The target is an ACT domain-containing protein from Cohnella: MPKSTRTLKVWLVKSSDVLLRATGLFARRGLQIEGLTVGDSGNDGLWLMTLEAEAEPSEWVQLTERLRKIIGVTHVNGVIREDEETKAPRLIEG

The starting binder is an antibody Fv: VH: QVQLVESGGGLVKPGGSLRLSCVSSGFSVRYNLMSWVRQAPGGGLEWVANIVGSPDMDYYVDSVKGRFTSSRDNTKNSLFLQLNSLRAEDTGIYYCTRFNEKEFNWGQGTLVTVSS VL: DVVLTQSPLSLPVILGQPASISCRSSQSFDDDDDEPLFNWFQQRPGQSPRRLIYKVSERDSGVPERFSGSGSGTDFTLEISRVEAEDVGIYYCMQLKEKPITFGQGTKVEIK

This is the structural model for those sequences.
Amino acid sequence: MPKSTRTLKVWLVKSSDVLLRATGLFARRGLQIEGLTVGDSGNDGLWLMTLEAEAEPSEWVQLTERLRKIIGVTHVNGVIREDEETKAPRLIEG
Amino acid sequence: QVQLVESGGGLVKPGGSLRLSCVSSGFSVRYNLMSWVRQAPGGGLEWVANIVGSPDMDYYVDSVKGRFTSSRDNTKNSLFLQLNSLRAEDTGIYYCTRFNEKEFNWGQGTLVTVSS
Amino acid sequence: DVVLTQSPLSLPVILGQPASISCRSSQSFDDDDDEPLFNWFQQRPGQSPRRLIYKVSERDSGVPERFSGSGSGTDFTLEISRVEAEDVGIYYCMQLKEKPITFGQGTKVEIK
């Protein structure tokens, strides 16, 4: 399976414990990380963490599922980078 | 100094409703991982709901999904659990909890009895 | 779901003697991050639960040294080195590995 670049959005409780556990999943997988930000989500009490990285499709599925199991992570959504010609992002559930 | 005080329990018939409250002090409910845990008459503990910051993003155990709804009022430093369509198996003591890596706090509980 | 199975479910003890409670997990904690999120709770008669041990072996604040936790993989143990009268109650294991949070069935400790 060819690697793909995706933007992954993770909503989590504003707790350093939860942040550490979520970022630990990235650190252990050897992803080609292109960007990582954490900031206010606009939802009261929640951070939004945004990860942009390149990885194989199976790695994305596993990462998404493991993130969803973390206590304190409420939602995980992915956006596949459009192919090079269209530039339109598409939100991925799952 | 951390305190969690549950209230709103009582006796109801099957199909009835109750609204539980958890008034907290010594920390901000806004910035903490909060849960509801219930204890059955036989002693078993079951995690019921996780209240994280947005009512639309809260997590519920499957047995209560669609019947129980949690909410938060930051100005009152309080949590709420709306119990609808109650069944006999929902009988138990309902605890409000706050936890992180270093602390795990429980309130004193409020008793919910569902009986004909 | 991660199922936790405690043994024994009833534990009569003699004051001053050691006691041990086992908890087995349906899923291994070896495949997780740095430290297993595995806890032990005590519930004295008429009281709310209180945490004794977190991260398998770390004593919570104010917990006497006679309590210790150990284990790895799927098998975890709580030990009381010398049972005291105030140790009567129900003990639960609990995991924070994944949603939903789950508990063992409880072990009732009574003075014999």

Binder residues are marked heavy or light, and unmarked residues belong to the target. Numbering is sequential along each chain, not by an antibody scheme. None of these binders was made or tested; both the structures and the effects on binding are computed.

The site has a basic helical face, with R21, R28, R66 and K69, which meets the acidic light-chain loops. The heavy chain covers a strand surface formed by W11, V13, L46 and T74, and reaches the acids D17 and D44. Both chains close around the loop residue I71.

## Heavy 56

Swapping D to T at heavy position 56 seems not to matter for predicted binding. This CDR-H2 aspartate only grazes H75, and threonine finds no lasting partner. Heavy M57 slips off W11 and L46 at no apparent cost. The starting design stays.

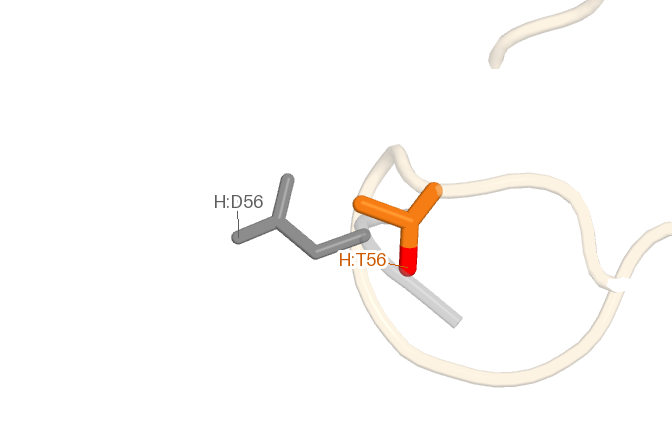
D to T at heavy 56, old side chain gray and new orange, with no target residue (otherwise blue) near enough to draw. Only one of the repeated predictions is pictured each time, with dashes for its possible hydrogen bonds; the discussion ignores those that don't recur across predictions.

## Heavy 54 and 101

With S to M at heavy position 54 and E to K at heavy position 101, the variant is expected to bind about as tightly as the start. Methionine rests against N43 and L46, where serine only skimmed N43 and D44. Lysine removes a like charge beside D17 and keeps the backbone hydrogen bond to it. Both look attractive, but light D34 loses its salt bridge to R28, which may offset any gain. Neither swap is kept.

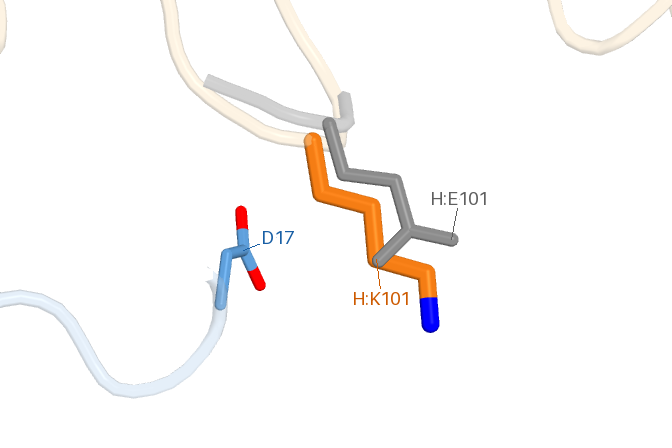
E to K at heavy 101, with D17.

## Heavy 100

N to D at heavy position 100 is predicted to be affinity-neutral. The CDR-H3 asparagine brushes D17, whereas aspartate makes no steady contact, understandably for an acid near another acid. Heavy Y31 also leaves K14. The swap is set aside.

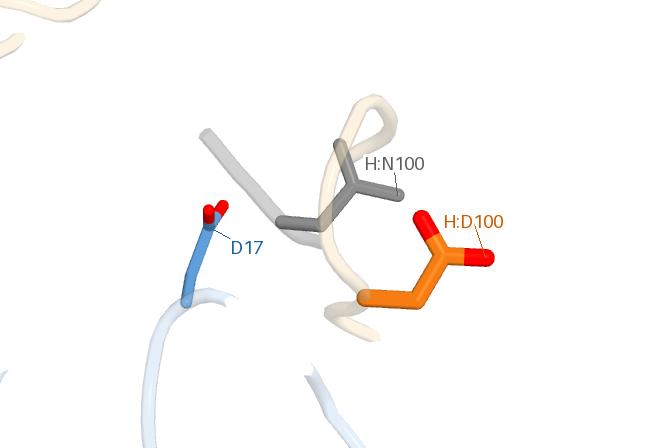
N to D at heavy 100, with D17.

## Light 96

L to S at light position 96 performs better than the start in the prediction, giving a new best design so far. Leucine in CDR-L3 lies against I71, while serine only grazes I71 and R21, so direct contacts do not explain the gain. Perhaps a smaller residue lets the loop settle around an already well-covered I71. Heavy R30 also moves away from the like-charged K14.

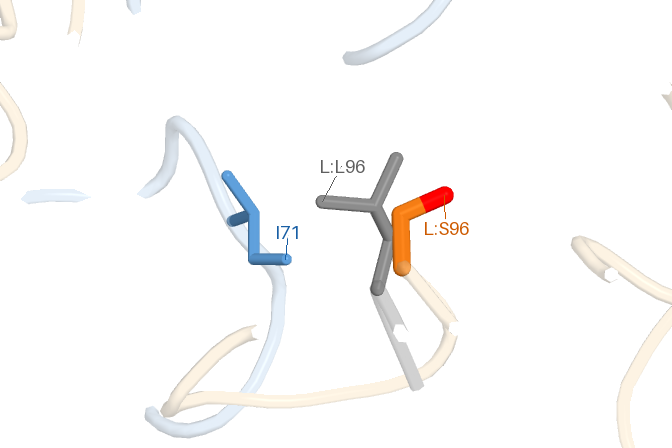
L to S at light 96, with I71.

## Light 38 and 96

F to L at light position 38, with S to A at light position 96, seems to leave predicted binding unchanged. Neither residue at light 38 engages the target, and alanine skims I71 much as serine does. That suggests the hydroxyl is dispensable, although the swaps are not separated. The serine design stands.

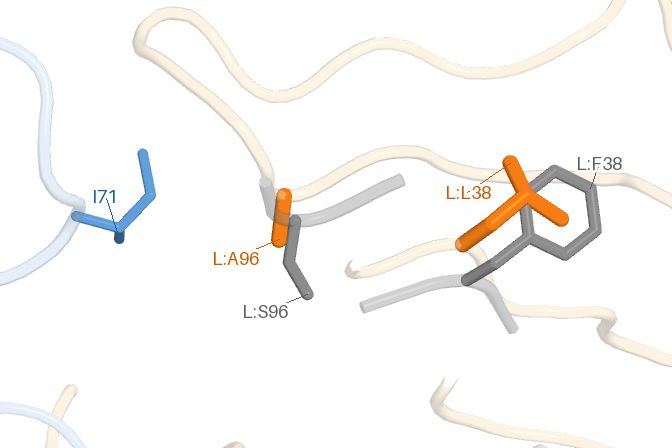
S to A at light 96 and F to L at light 38, with I71.

## Light 96 again

Taken alone, S to T at light position 96 is expected to bind about as tightly as the best design so far. Threonine makes the same glancing contacts with R21 and I71. Serine, alanine and threonine are all smaller than leucine, so size is plausibly what counts here. Serine is retained.

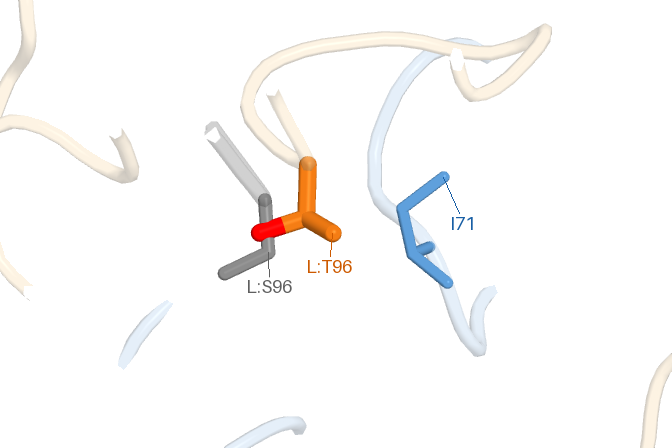
S to T at light 96, with I71.

## Heavy 31 and light 34

Y to H at heavy position 31, with D to S at light position 34, is a neutral change in computed affinity. Histidine gives up the tyrosine's packing against K14 and just reaches G45. At light 34, a faint contact with R28 becomes a faint one with R21. Neither original side chain appears essential in this setting, and neither swap goes forward.

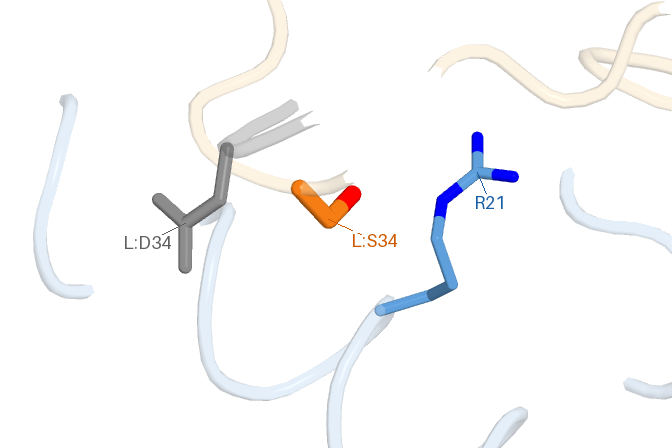
D to S at light 34, with R21.

## Heavy 53

G to H at heavy position 53 is predicted to perform on par with the best design so far. Glycine has no steady contact, whereas histidine fits against N43, D44 and L46 and hydrogen-bonds to the backbone of D44 and G45. The cost of stripping water from these polar groups may cancel the benefit. Glycine stays.

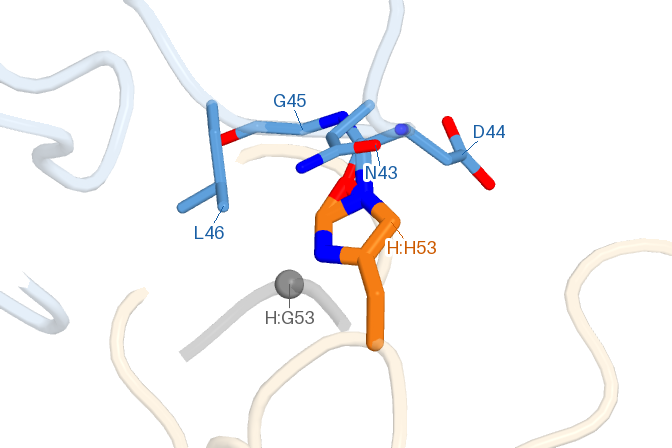
G to H at heavy 53, the old binder overlaid on the new pose, with N43, D44, G45 and L46.

## Heavy 54

S to T at heavy position 54 seems to make no difference to modelled binding. Serine has no steady partner in the current design, and the extra methyl brings only a slight touch on N43 and L46, while heavy M57 loses L46. The swap is dropped.

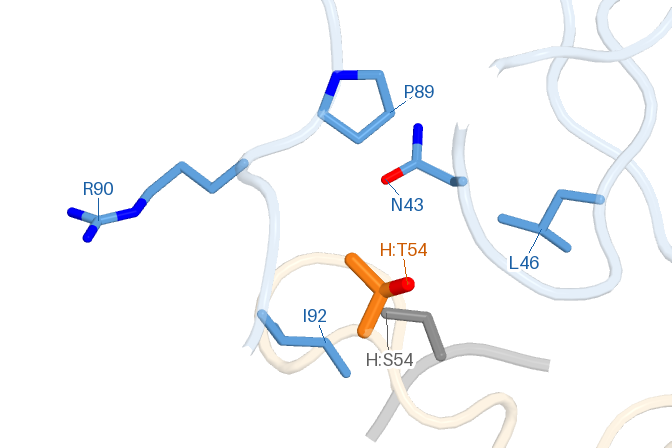
S to T at heavy 54, with N43, L46, P89, R90 and I92.

## Heavy 101

The variant with E to Y at heavy position 101 may well match the best design so far in predicted affinity. Tyrosine removes the charge repulsion and leans against D17, but the backbone hydrogen bond to that residue disappears. It looks like an even trade, and glutamate remains.

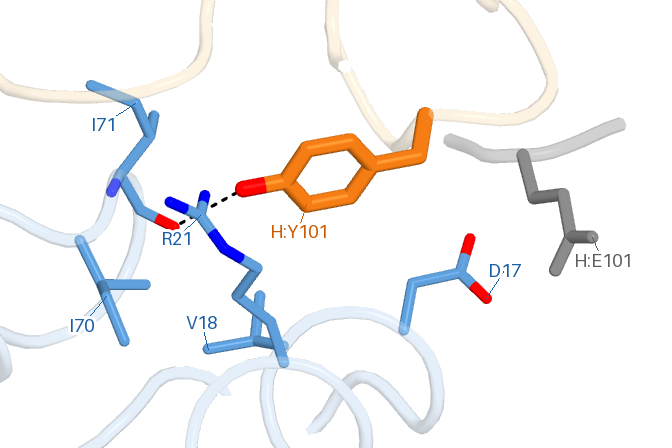
E to Y at heavy 101, with D17, V18, R21, I70 and I71.

## Light 32 and 97

D to E at light position 32, with K to R at light position 97, enhances predicted affinity, and both swaps are carried forward. Each preserves its charge and its backbone hydrogen bond, light 32 to R28 and light 97 to R21. Glutamate actually loses the aspartate's salt bridge to R66. The contacts do not account for the improvement, and neither swap can be credited alone.

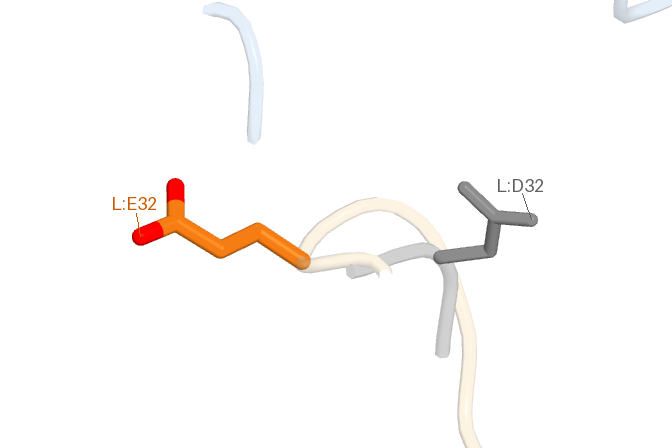
D to E at light 32, the old binder overlaid on the new pose, with no target residue near enough to draw.

## Light 31 and 98

D to W at light position 31, with E to L at light position 98, is predicted to perform far worse than the best design so far. The aspartate forms a salt bridge with R66, and the glutamate one with K69. Tryptophan hardly reaches R66, and leucine lies against K69 without answering its charge. Light D34 and light R97 also lose their bonds to R21. Hydrophobic residues seem poor substitutes for acids on this basic face, though the blame cannot be divided. Both are discarded.

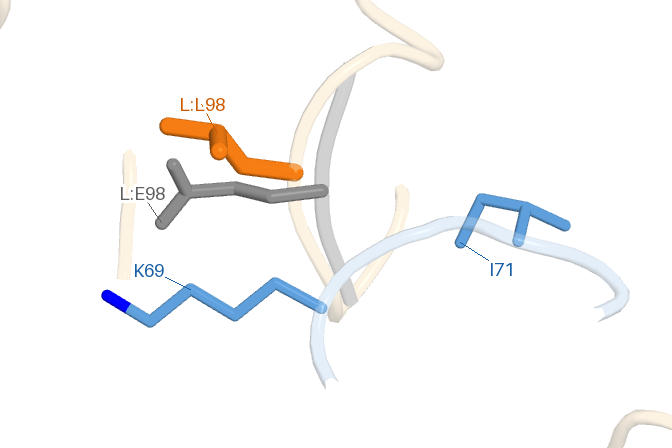
E to L at light 98, with K69 and I71.

## Light 34 and 99

D to W at light position 34, with K to F at light position 99, seems to hurt predicted binding severely. Tryptophan trades a salt bridge to R21 for packing against R21, R66 and I70. The lysine hydrogen-bonds to the backbone of R68 and V73 and pairs its own backbone with that of K69; phenylalanine keeps only the contact with I71. Heavy-chain contacts with W11, L46 and D44 loosen too. Aromatic bulk apparently cannot replace these polar links, though either swap could dominate. Neither is kept.

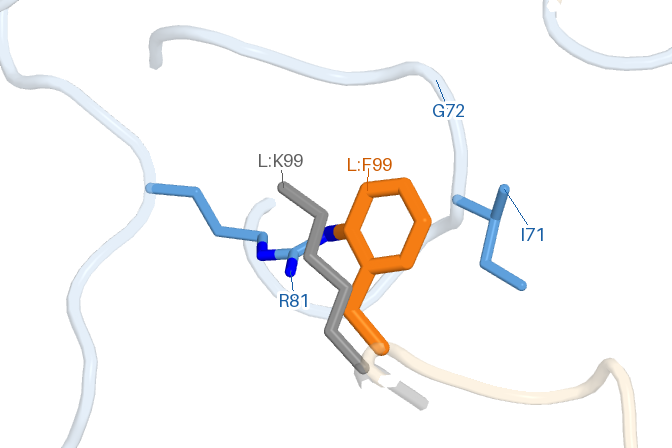
K to F at light 99, the old binder overlaid on the new pose, with I71, G72 and R81.

## Heavy 102

With K to L at heavy position 102, the variant is expected to bind about as tightly as the best design so far. Neither side chain engages the target from this CDR-H3 position, which probably explains the indifference to charge. Lysine stays.

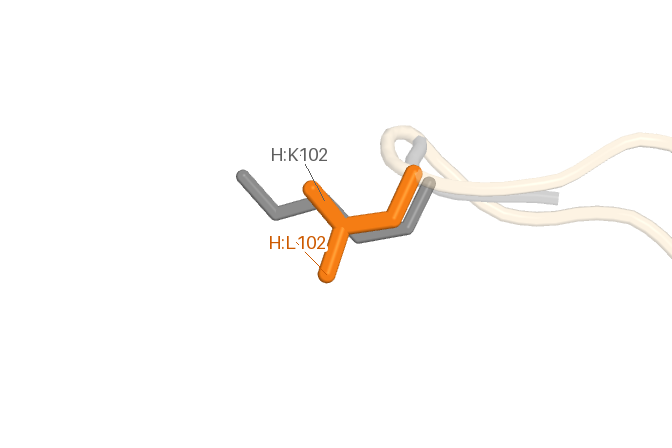
K to L at heavy 102, with no target residue near enough to draw.

## Heavy 30 and light 31

R to S at heavy position 30, with D to N at light position 31, is computed to be affinity-neutral. Their respective salt bridges to D44 and R66 vanish, as does the one between heavy R72 and D44. The contacts leave this tolerance unexplained. It hints that losing the R66 bridge was not enough to cause the earlier drop with light 31 and 98. The pair is not adopted.

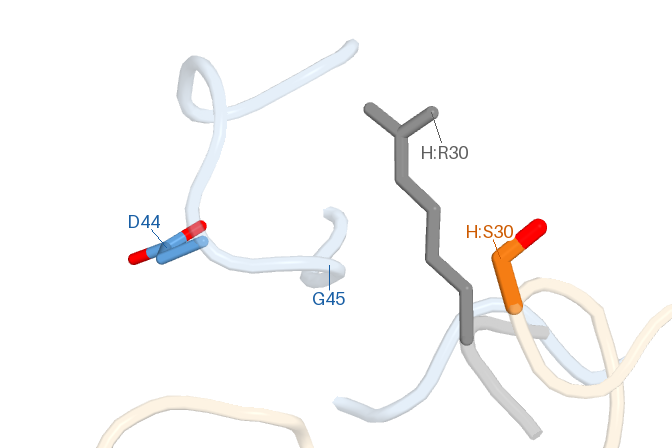
R to S at heavy 30, with D44 and G45.

## Heavy 101 again

E to T at heavy position 101 is predicted to perform better than the best design so far, and is kept. Threonine removes the like charge beside D17, preserves the backbone hydrogen bond and adds one from its side chain. Lysine, in a paired swap, and tyrosine also removed the acid without a gain, so the short, well-placed hydroxyl is the likely difference.

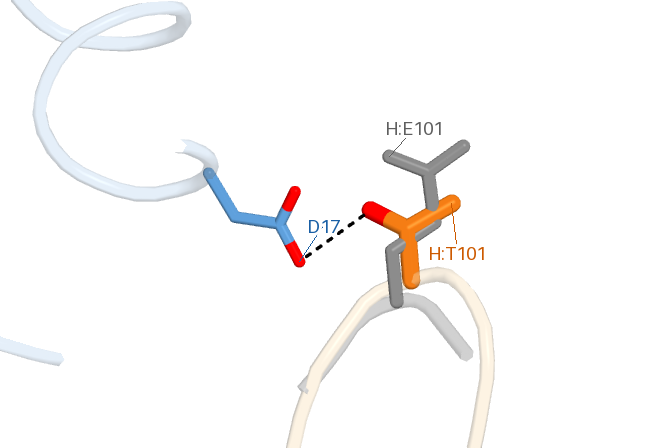
E to T at heavy 101, with D17.

## What the target wants

The best design overall is: VH: QVQLVESGGGLVKPGGSLRLSCVSSGFSVRYNLMSWVRQAPGGGLEWVANIVGSPDMDYYVDSVKGRFTSSRDNTKNSLFLQLNSLRAEDTGIYYCTRFNTKEFNWGQGTLVTVSS VL: DVVLTQSPLSLPVILGQPASISCRSSQSFDDEDDEPLFNWFQQRPGQSPRRLIYKVSERDSGVPERFSGSGSGTDFTLEISRVEAEDVGIYYCMQSREKPITFGQGTKVEIK

It carries E to T at heavy 101, D to E at light 32, L to S at light 96 and K to R at light 97. It is predicted to bind far better than the start, with moderate confidence in the modelled interface.

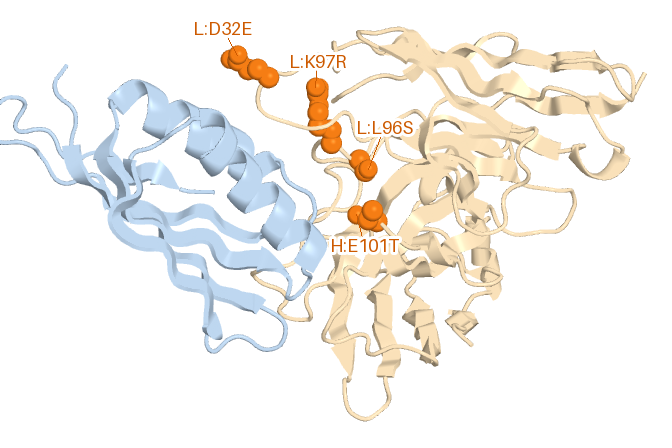
The final complex, target pale blue and binder pale orange, with side chains that differ from the start as orange spheres.

The predictions favor an acidic light CDR1 against the basic helices, where light D31, D33 and D34 pair with R21, R29 and R66. They also favor keeping light E98 beside K69, and light K99 bonded to the backbone of R68, K69 and V73. Light E32 and R97 are supported only as a pair.

Hydrophobic side chains suit heavy L33 and light I101 around I71, and heavy V52 and M57 on the strands, although none of these was varied. Light 96 does best with a small residue, and heavy 101 with a short hydrogen-bond donor for D17. Heavy R30, R72 and N74 hold D44, but the salt bridges there appear dispensable, and extra packing from heavy 53 or 54 brings no predicted gain. The main thing to avoid is replacing the light chain's charged contacts with large hydrophobic residues, since both variants that do so fall sharply in predicted binding.